The site on this Streptomyces STAS domain-containing protein posed a mixed chemical problem: a largely helical surface rich in leucine and alanine, interrupted by polar groups and bordered by arginines and acidic residues. A binder had to cover the nonpolar surface without leaving buried polar groups unpaired.

Target sequence: MDATQPIVVRIAGNVTPADVPRLCDELCAQLMDTDATEAICDVGELGRPDLAAVNAVARLQLTARRMGCRILLRNAAPELRALLDLAGLGEAARPIAPARAGPGAGRDPSPD

Starting minibinder, 84 residues: SSFFSSSNLSKAAKKIRKIIFELLVKEFDYDEEEISFLESLQFKPFDEKEFKKYLEDFLERAEKGGNNPEIIKKLKKLMKNVFN

Co-folded model of the target and the binder:
Amino acid sequence: MDATQPIVVRIAGNVTPADVPRLCDELCAQLMDTDATEAICDVGELGRPDLAAVNAVARLQLTARRMGCRILLRNAAPELRALLDLAGLGEAARPIAPARAGPGAGRDPSPD
Amino acid sequence: SSFFSSSNLSKAAKKIRKIIFELLVKEFDYDEEEISFLESLQFKPFDEKEFKKYLEDFLERAEKGGNNPEIIKKLKKLMKNVFN
């Protein structure tokens, strides 16, 4: 059993673009301190879902990928899920890594 | 009244999804490598009824906030063309 606890970055309230560098820095700092390959983005206390919230999730996904880590999105309200789906990012928080048995690039991670 | 097939709806929904994605990309200054990675995640087929409902709700809230009125107008025009 590894001693590594899950890394959790929490988005709460009405996120703005100005918040995103801080959130990404928090994720990076925690990832550098551990060997974790997965992190949780908890959005259960997100205020209004808007494109700024989608931006925050996408930026965390990008940051994690650059560090060899995957984001799991937790506690997403239906409205945020809907907005992610509208932007085509509804699976952004699910790991692509379990589908890494194939090459990864150019793969459709759809469950069908 | 609307008539649809799965493939026609999928193409129309993909166009609107692409524009919403481009709005995200332009508003928050993503570079080409970031865009390419995020585009590789776009794959989910749509239920037309749910997609249209969510798009209408999104546009209503965006108008209330007063952000990006030009883009909201563009999306409304496209929604009419795509969903009749």

All structures and binding changes came from a computational model that assessed predicted interfaces, and none was measured. Each candidate was made from, and compared with, the best design so far, called the template.

## Candidate 1: Y30H and L55F

Predicted binding with Y30H and L55F worsened sharply. Binder Tyr30, in the loop after helix 1, had hydrogen-bonded to the side chain and backbone of target Asn55 and lain against Arg59 and Leu62. Binder Leu55, in helix 3, had touched target Leu86. The variant could not be placed reliably, so the loss could not be assigned to either mutation.

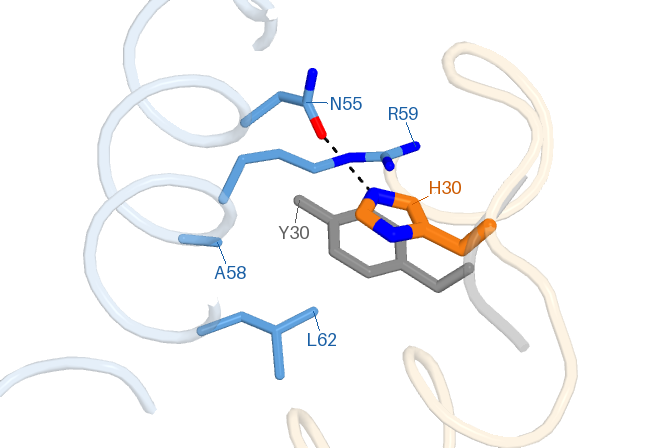
Y30H beside target Asn55, Ala58, Arg59 and Leu62, with the old side chain gray, the new one orange and target residues blue. Each close-up shows one of several predicted models, with close polar atoms joined by dashes; the discussion ignores those that don't recur across predictions.

## Candidate 2: Q42P

Under Q42P, computed affinity for the target went up. Binder Gln42, in the loop after helix 2, had hydrogen-bonded to the backbone of target Ala87 and rested on Gly88, whereas proline only grazed Gly88. Nearby, binder Lys44 gained a salt bridge to target Asp85. Proline restricts the backbone and may have favored a loop shape suited to that pairing. Q42P was carried forward.

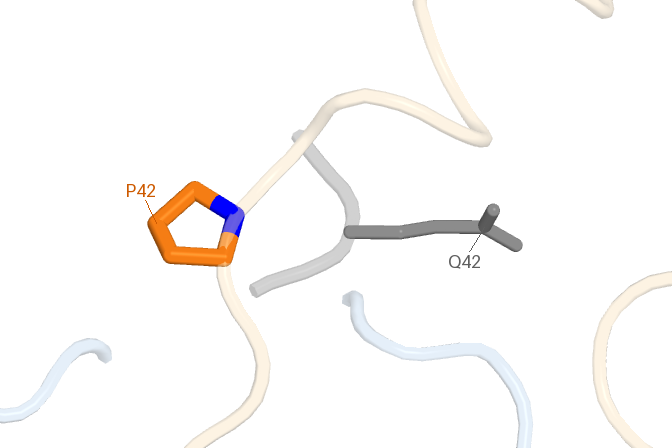
Q42P, with the old binder laid onto the new pose and no target residue close enough to draw.

## Candidate 3: Y30D, E33D and Y54L

In the model, the Y30D, E33D and Y54L variant looked like a much worse binder than the template. Binder Asp30 made neither of tyrosine's hydrogen bonds to target Asn55, and binder Leu54 kept target Ala82 but lost Asp85 and Leu86. A new salt bridge from binder Asp33 to target Arg66 apparently could not offset the removal of both aromatic rings.

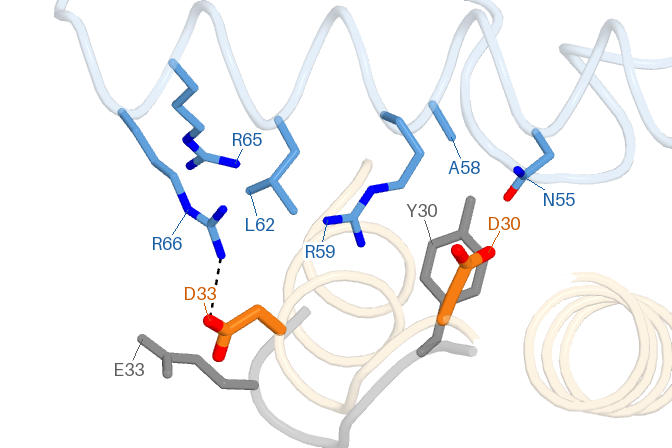
Y30D and E33D with target Asn55, Arg59, Leu62, Arg65 and Arg66.

## Candidate 4: E33K

According to the prediction, the E33K variant bound about as well as the template. Neither glutamate nor lysine at this helix 2 position made a lasting target contact, which probably explained why the charge reversal was tolerated. The mutation was not kept.

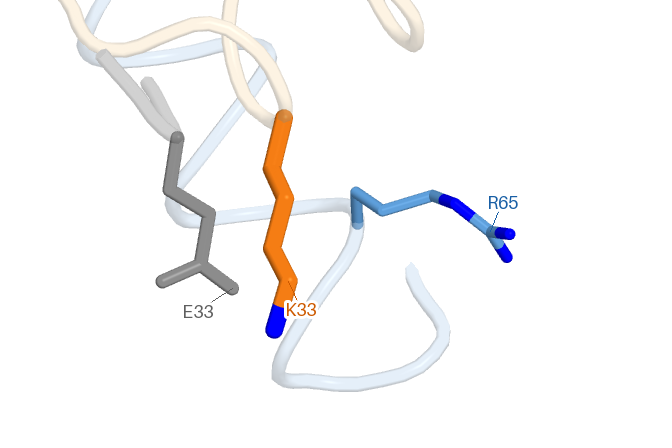
E33K with target Arg65.

## Candidate 5: R17Q and L59I

For R17Q with L59I, the computed verdict was a gain. In helix 1, binder Arg17 had leaned on target Ala87, while glutamine hydrogen-bonded to the backbone of Asp85 and met Gly88. Binder Phe21 and Leu38 also gained contact with target Leu89. Binder position 59 stayed off the interface, making glutamine the likelier cause, although it was not tested alone. Both mutations entered the template.

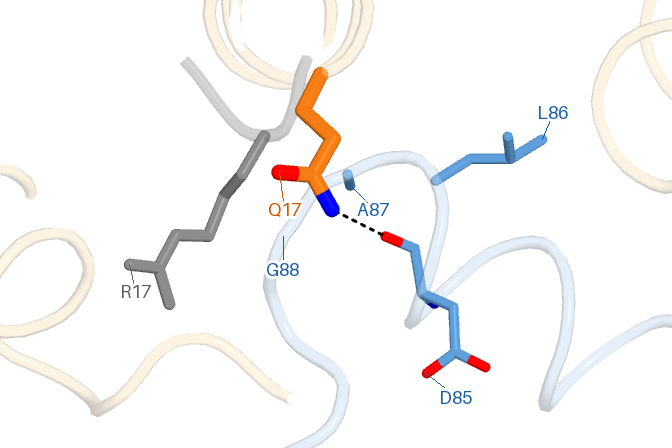
R17Q with target Asp85, Leu86, Ala87 and Gly88.

## Candidate 6: Y54D

Modelled binding with Y54D held. Aspartate at this helix 3 position still touched target Ala82 and Leu86, although binder Phe46 lost contact with target Asp85. The ring therefore seemed dispensable in this background. The template was unchanged.

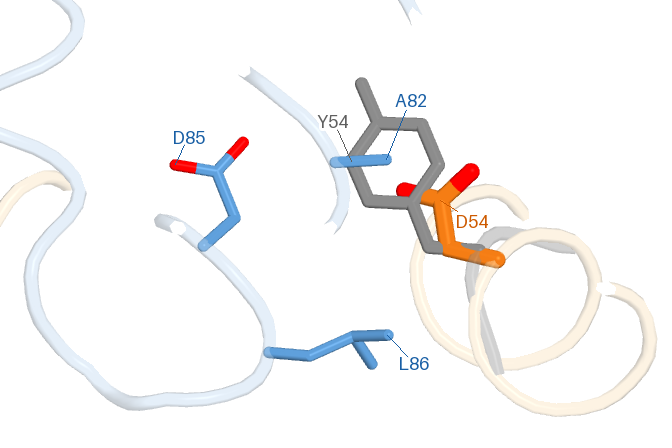
Y54D with target Ala82, Asp85 and Leu86.

## Candidate 7: L23K, L38V and F58M

Under L23K, L38V and F58M, predicted affinity went down steeply. Binder Lys23 still reached target Leu51. The shorter Val38, in binder helix 2, lost target Ala58, Leu62 and Leu89, and Met58, in binder helix 3, lost target Leu51 and Leu83. The pose also shifted. Poorer nonpolar packing from two helices was a plausible cause, but the individual effects were not separated.

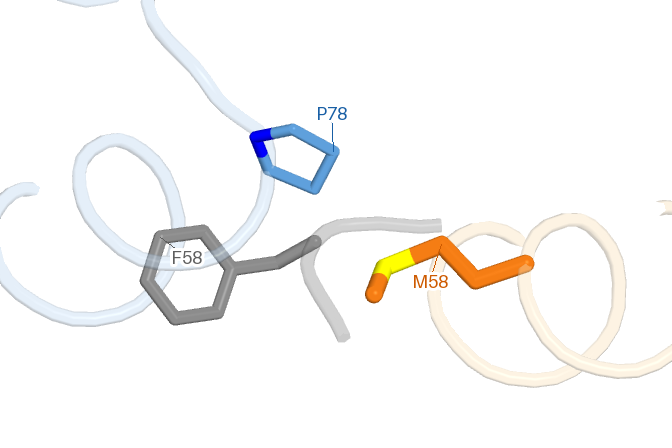
F58M with target Pro78, the old binder laid onto the new pose.

## Candidate 8: E70K

The E70K variant looked, by prediction, like neither a better nor a worse binder than the template. This helix 4 position had no persistent target contact with either charge, and glutamate was retained.

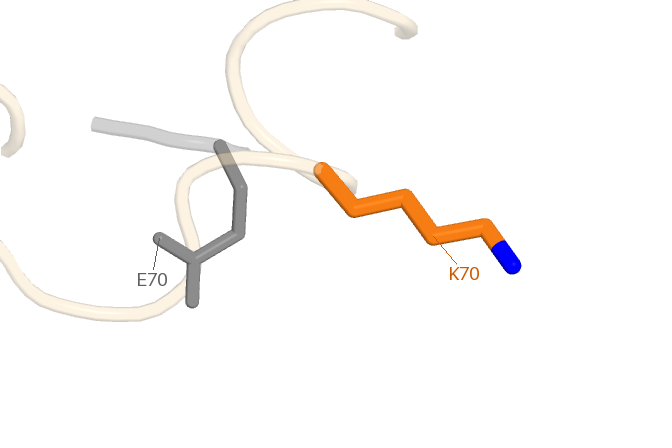
E70K, with no target residue near enough to draw.

## Candidate 9: Q17W and I20V

The Q17W and I20V variant was predicted to bind far worse than the template. Binder Trp17 hydrogen-bonded to the target backbone at Leu86 instead of Asp85, and binder Val20 kept target Leu86 but lost Ala87. Farther away, binder Leu24 lost contact with target Asn55, and binder Tyr30 lost its bond to that residue's backbone. Redistributing bulk along helix 1 may have disturbed how the whole helix sat.

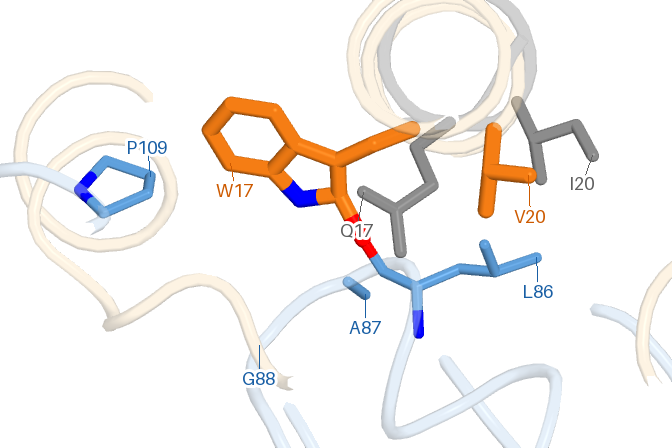
Q17W and I20V with target Leu86, Ala87, Gly88 and Pro109, the old binder laid onto the new pose.

## Candidate 10: L78V

For L78V, the modelled verdict was neutral. Neither side chain at this helix 4 position engaged the target steadily, so shortening it presumably cost the interface little. Leucine stayed in the template.

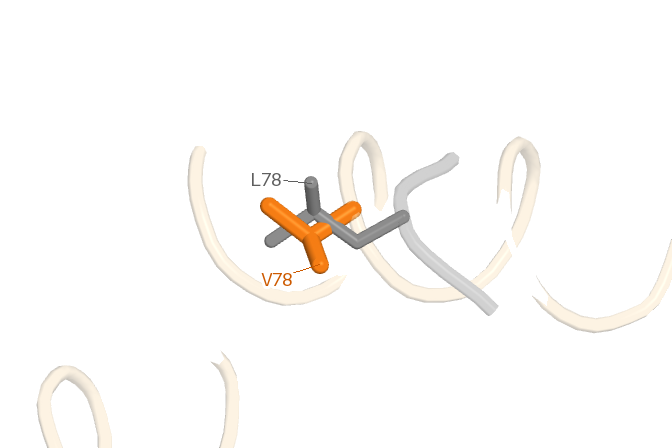
L78V, with no target residue near enough to draw.

## Candidate 11: F28V and Y30A

Computed binding with F28V and Y30A worsened greatly. Binder Phe28, at the end of helix 1, had covered target Pro17, Leu51, Ala52 and Asn55, with a backbone hydrogen bond to Arg59. Removing its ring along with that of binder Tyr30 probably left too little to hold the region around target Asn55. No dependable pose emerged to show new contacts.

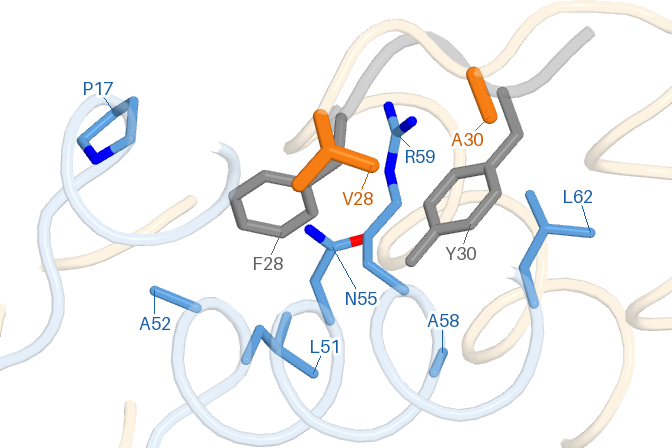
F28V and Y30A with target Pro17, Leu51, Ala52, Asn55, Arg59 and Leu62.

## Candidate 12: Q17D, L38T and R61F

Under Q17D, L38T and R61F, expected affinity fell far below the template's. Binder Gln17 had bonded to the backbone of target Asp85, binder Leu38 had met target Ala58, Leu62 and Leu89, and binder Arg61 had only brushed target Pro49. Aspartate cannot donate a hydrogen bond as glutamine does, and threonine is smaller and more polar than leucine. Either could have mattered, but the new pose was too uncertain to tell.

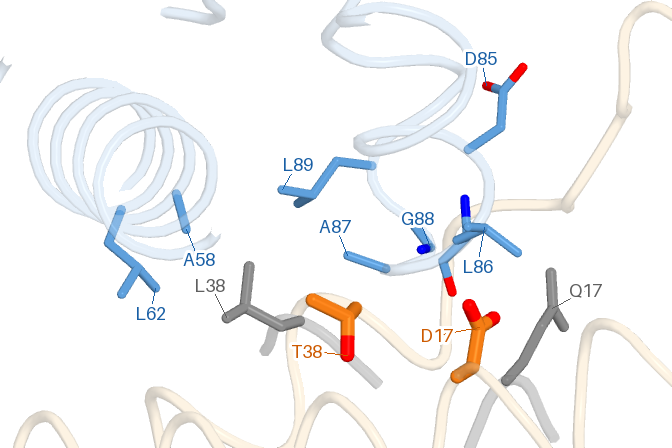
Q17D and L38T with target Ala58, Leu62 and Asp85 through Leu89.

## Candidate 13: F37L and F58E

The F37L and F58E variant looked like a far weaker binder in the prediction. In helix 2, binder Phe37 had spanned target Gln61, Leu62 and Arg65, whereas leucine reached only Leu62. Binder Glu58 lost the ring's contacts with target Leu51 and Leu83, a nonpolar patch ill suited to a carboxylate. Both mutations reduced packing and may have shared responsibility.

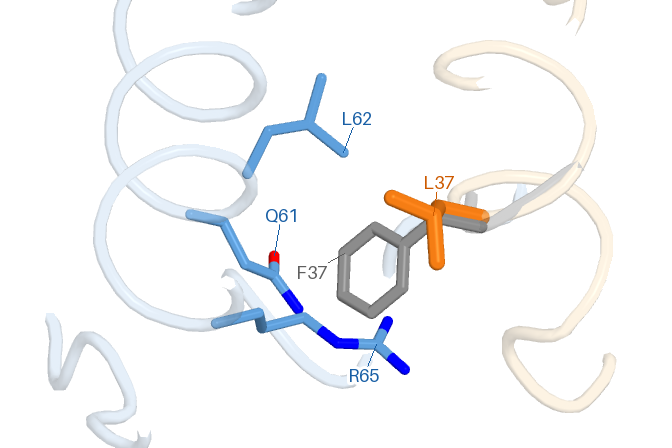
F37L with target Gln61, Leu62 and Arg65.

## Candidate 14: Y30K

According to the prediction, the Y30K variant bound far worse than the template. No reliable placement was found, and this single mutation isolated the importance of binder Tyr30. Lysine might have been repelled by target Arg59, but variants carrying histidine, aspartate or alanine had also fared badly. The broader inference was that tyrosine combined a packing surface with the reach to hydrogen-bond to target Asn55.

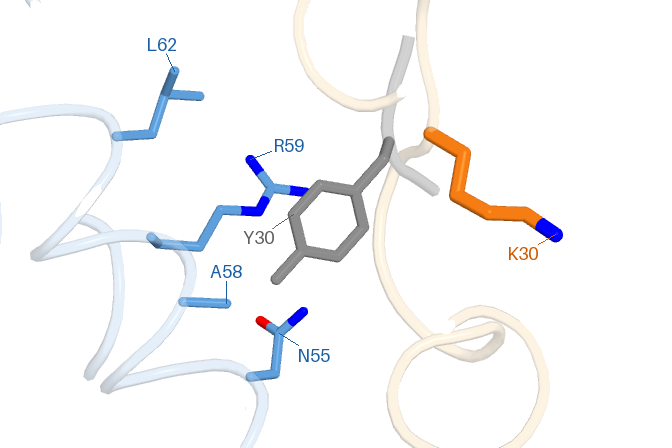
Y30K with target Asn55, Ala58, Arg59 and Leu62.

## Candidate 15: S2P and Y30K

For S2P with Y30K, the computed verdict was a large loss. Binder Ser2, near the amino terminus, had made no stable target contact, and the variant again lacked a trustworthy pose. Y30K had been sufficient for such a loss, and proline offered no evident rescue.

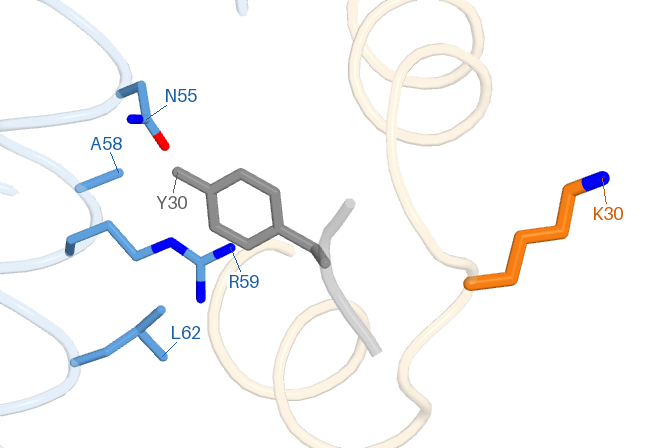
Y30K with target Asn55, Ala58, Arg59 and Leu62, the variant laid onto the earlier design's pose.

## Candidate 16: F21H, G65D and N81R

Predicted binding with F21H, G65D and N81R improved. In helix 1, binder His21 exchanged phenylalanine's contact with target Leu89 for a hydrogen bond to the backbone of Ala87, and binder Gln17 moved its bond there from target Asp85. In helix 3, where glycine had made no steady contact, binder Asp65 formed a salt bridge with target Arg48, despite lying near Asp50. Binder position 81 remained off the interface, while binder Glu33 gained a salt bridge to target Arg66.

The new polar pairings plausibly contributed, although no mutation could be credited individually. All three were carried forward.

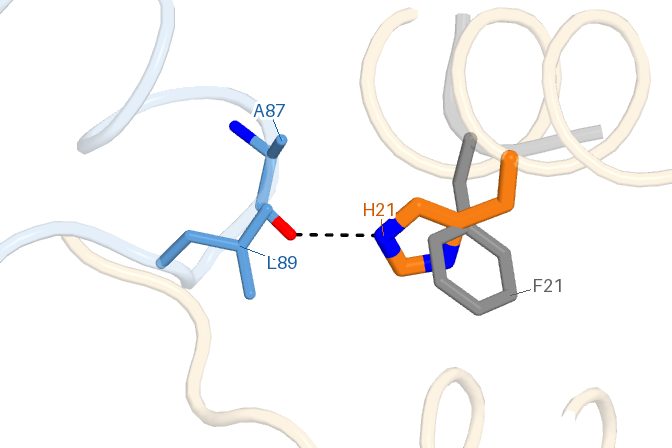
F21H with target Ala87 and Leu89.

## Candidate 17: K11E and N67D

Under K11E and N67D, modelled affinity went down sharply. Binder position 11, in helix 1, had no steady target contact before or after, and loop position 67 lost only a glancing touch on target Leu51. Elsewhere, binder Gln17 lost its bond to target Ala87. The mutated residues' own contacts did not explain so large a loss.

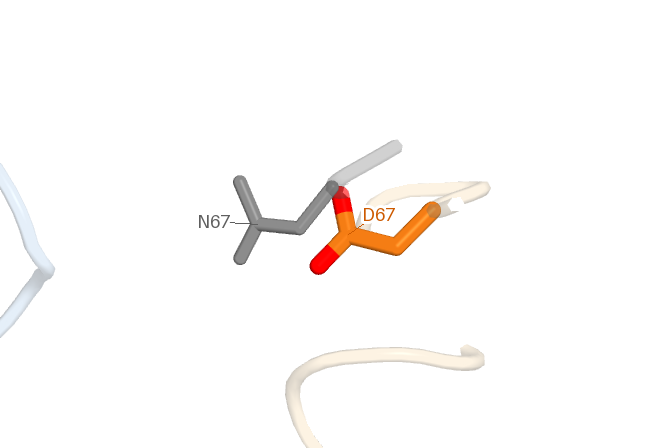
N67D, with the old binder laid onto the new pose and no target residue close enough to draw.

## Candidate 18: Y54D and N67D

In the model, the Y54D and N67D variant looked like a much poorer binder than the template. Binder Asp54 kept target Ala82 but lost Pro78 and Glu79, binder Asp67 still grazed target Leu51, and binder Gln17 again lost its bond to target Ala87. Because Y54D had been neutral earlier and N67D recurred in two large losses, suspicion fell on N67D, perhaps through added negative charge near binder Asp65 and target Asp50. However, N67D was never tested alone, and Y54D might have behaved differently in this template.

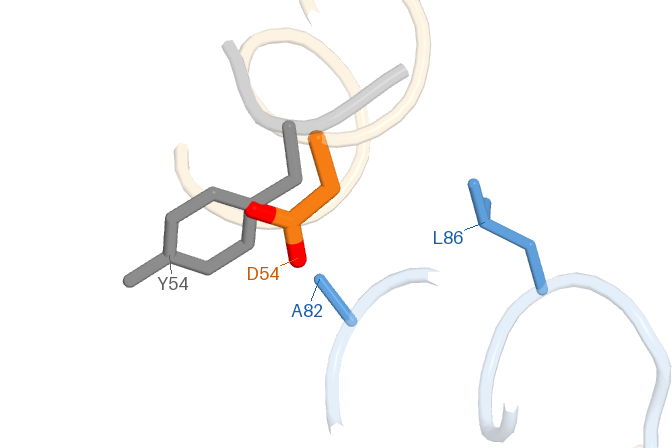
Y54D with target Ala82 and Leu86, the old binder laid onto the new pose.

## The resulting design

Candidate 16 was the best design overall, carrying R17Q, F21H, Q42P, L59I, G65D and N81R. It was predicted to bind far better than the starting minibinder, and its interface was modelled with confidence.

Final sequence: SSFFSSSNLSKAAKKIQKIIHELLVKEFDYDEEEISFLESLPFKPFDEKEFKKYLEDFIERAEKDGNNPEIIKKLKKLMKRVFN

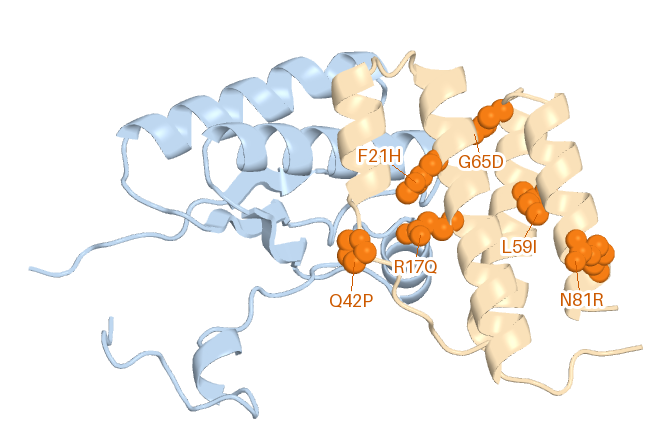
The final complex, with the target pale blue, the binder pale orange and side chains that differ from the start as orange spheres.

The predictions favored keeping an aromatic and aliphatic center. The clearest requirement was tyrosine at binder position 30, hydrogen-bonded to target Asn55 and lying against Arg59. Binder Phe28 covered target Pro17, Leu51 and Ala52, binder Phe37 covered the region around target Leu62, and binder Phe58 met target Leu51 and Leu83. Binder Ile20, Leu23 and Leu24 added aliphatic packing. Support for large nonpolar side chains at these other positions came only from contacts and combined mutations.

Around that center, the predictions favored hydrogen-bonding glutamine and histidine at binder positions 17 and 21, facing the target backbone at Ala87, together with proline at binder position 42 and aspartate at 65, opposite target Arg48. Of these, only proline was shown to help on its own. The predictions disfavored replacing binder Tyr30, combinations that shrank or charged the nonpolar contact residues, tryptophan at binder position 17 paired with valine at 20, and, more tentatively, aspartate at 67.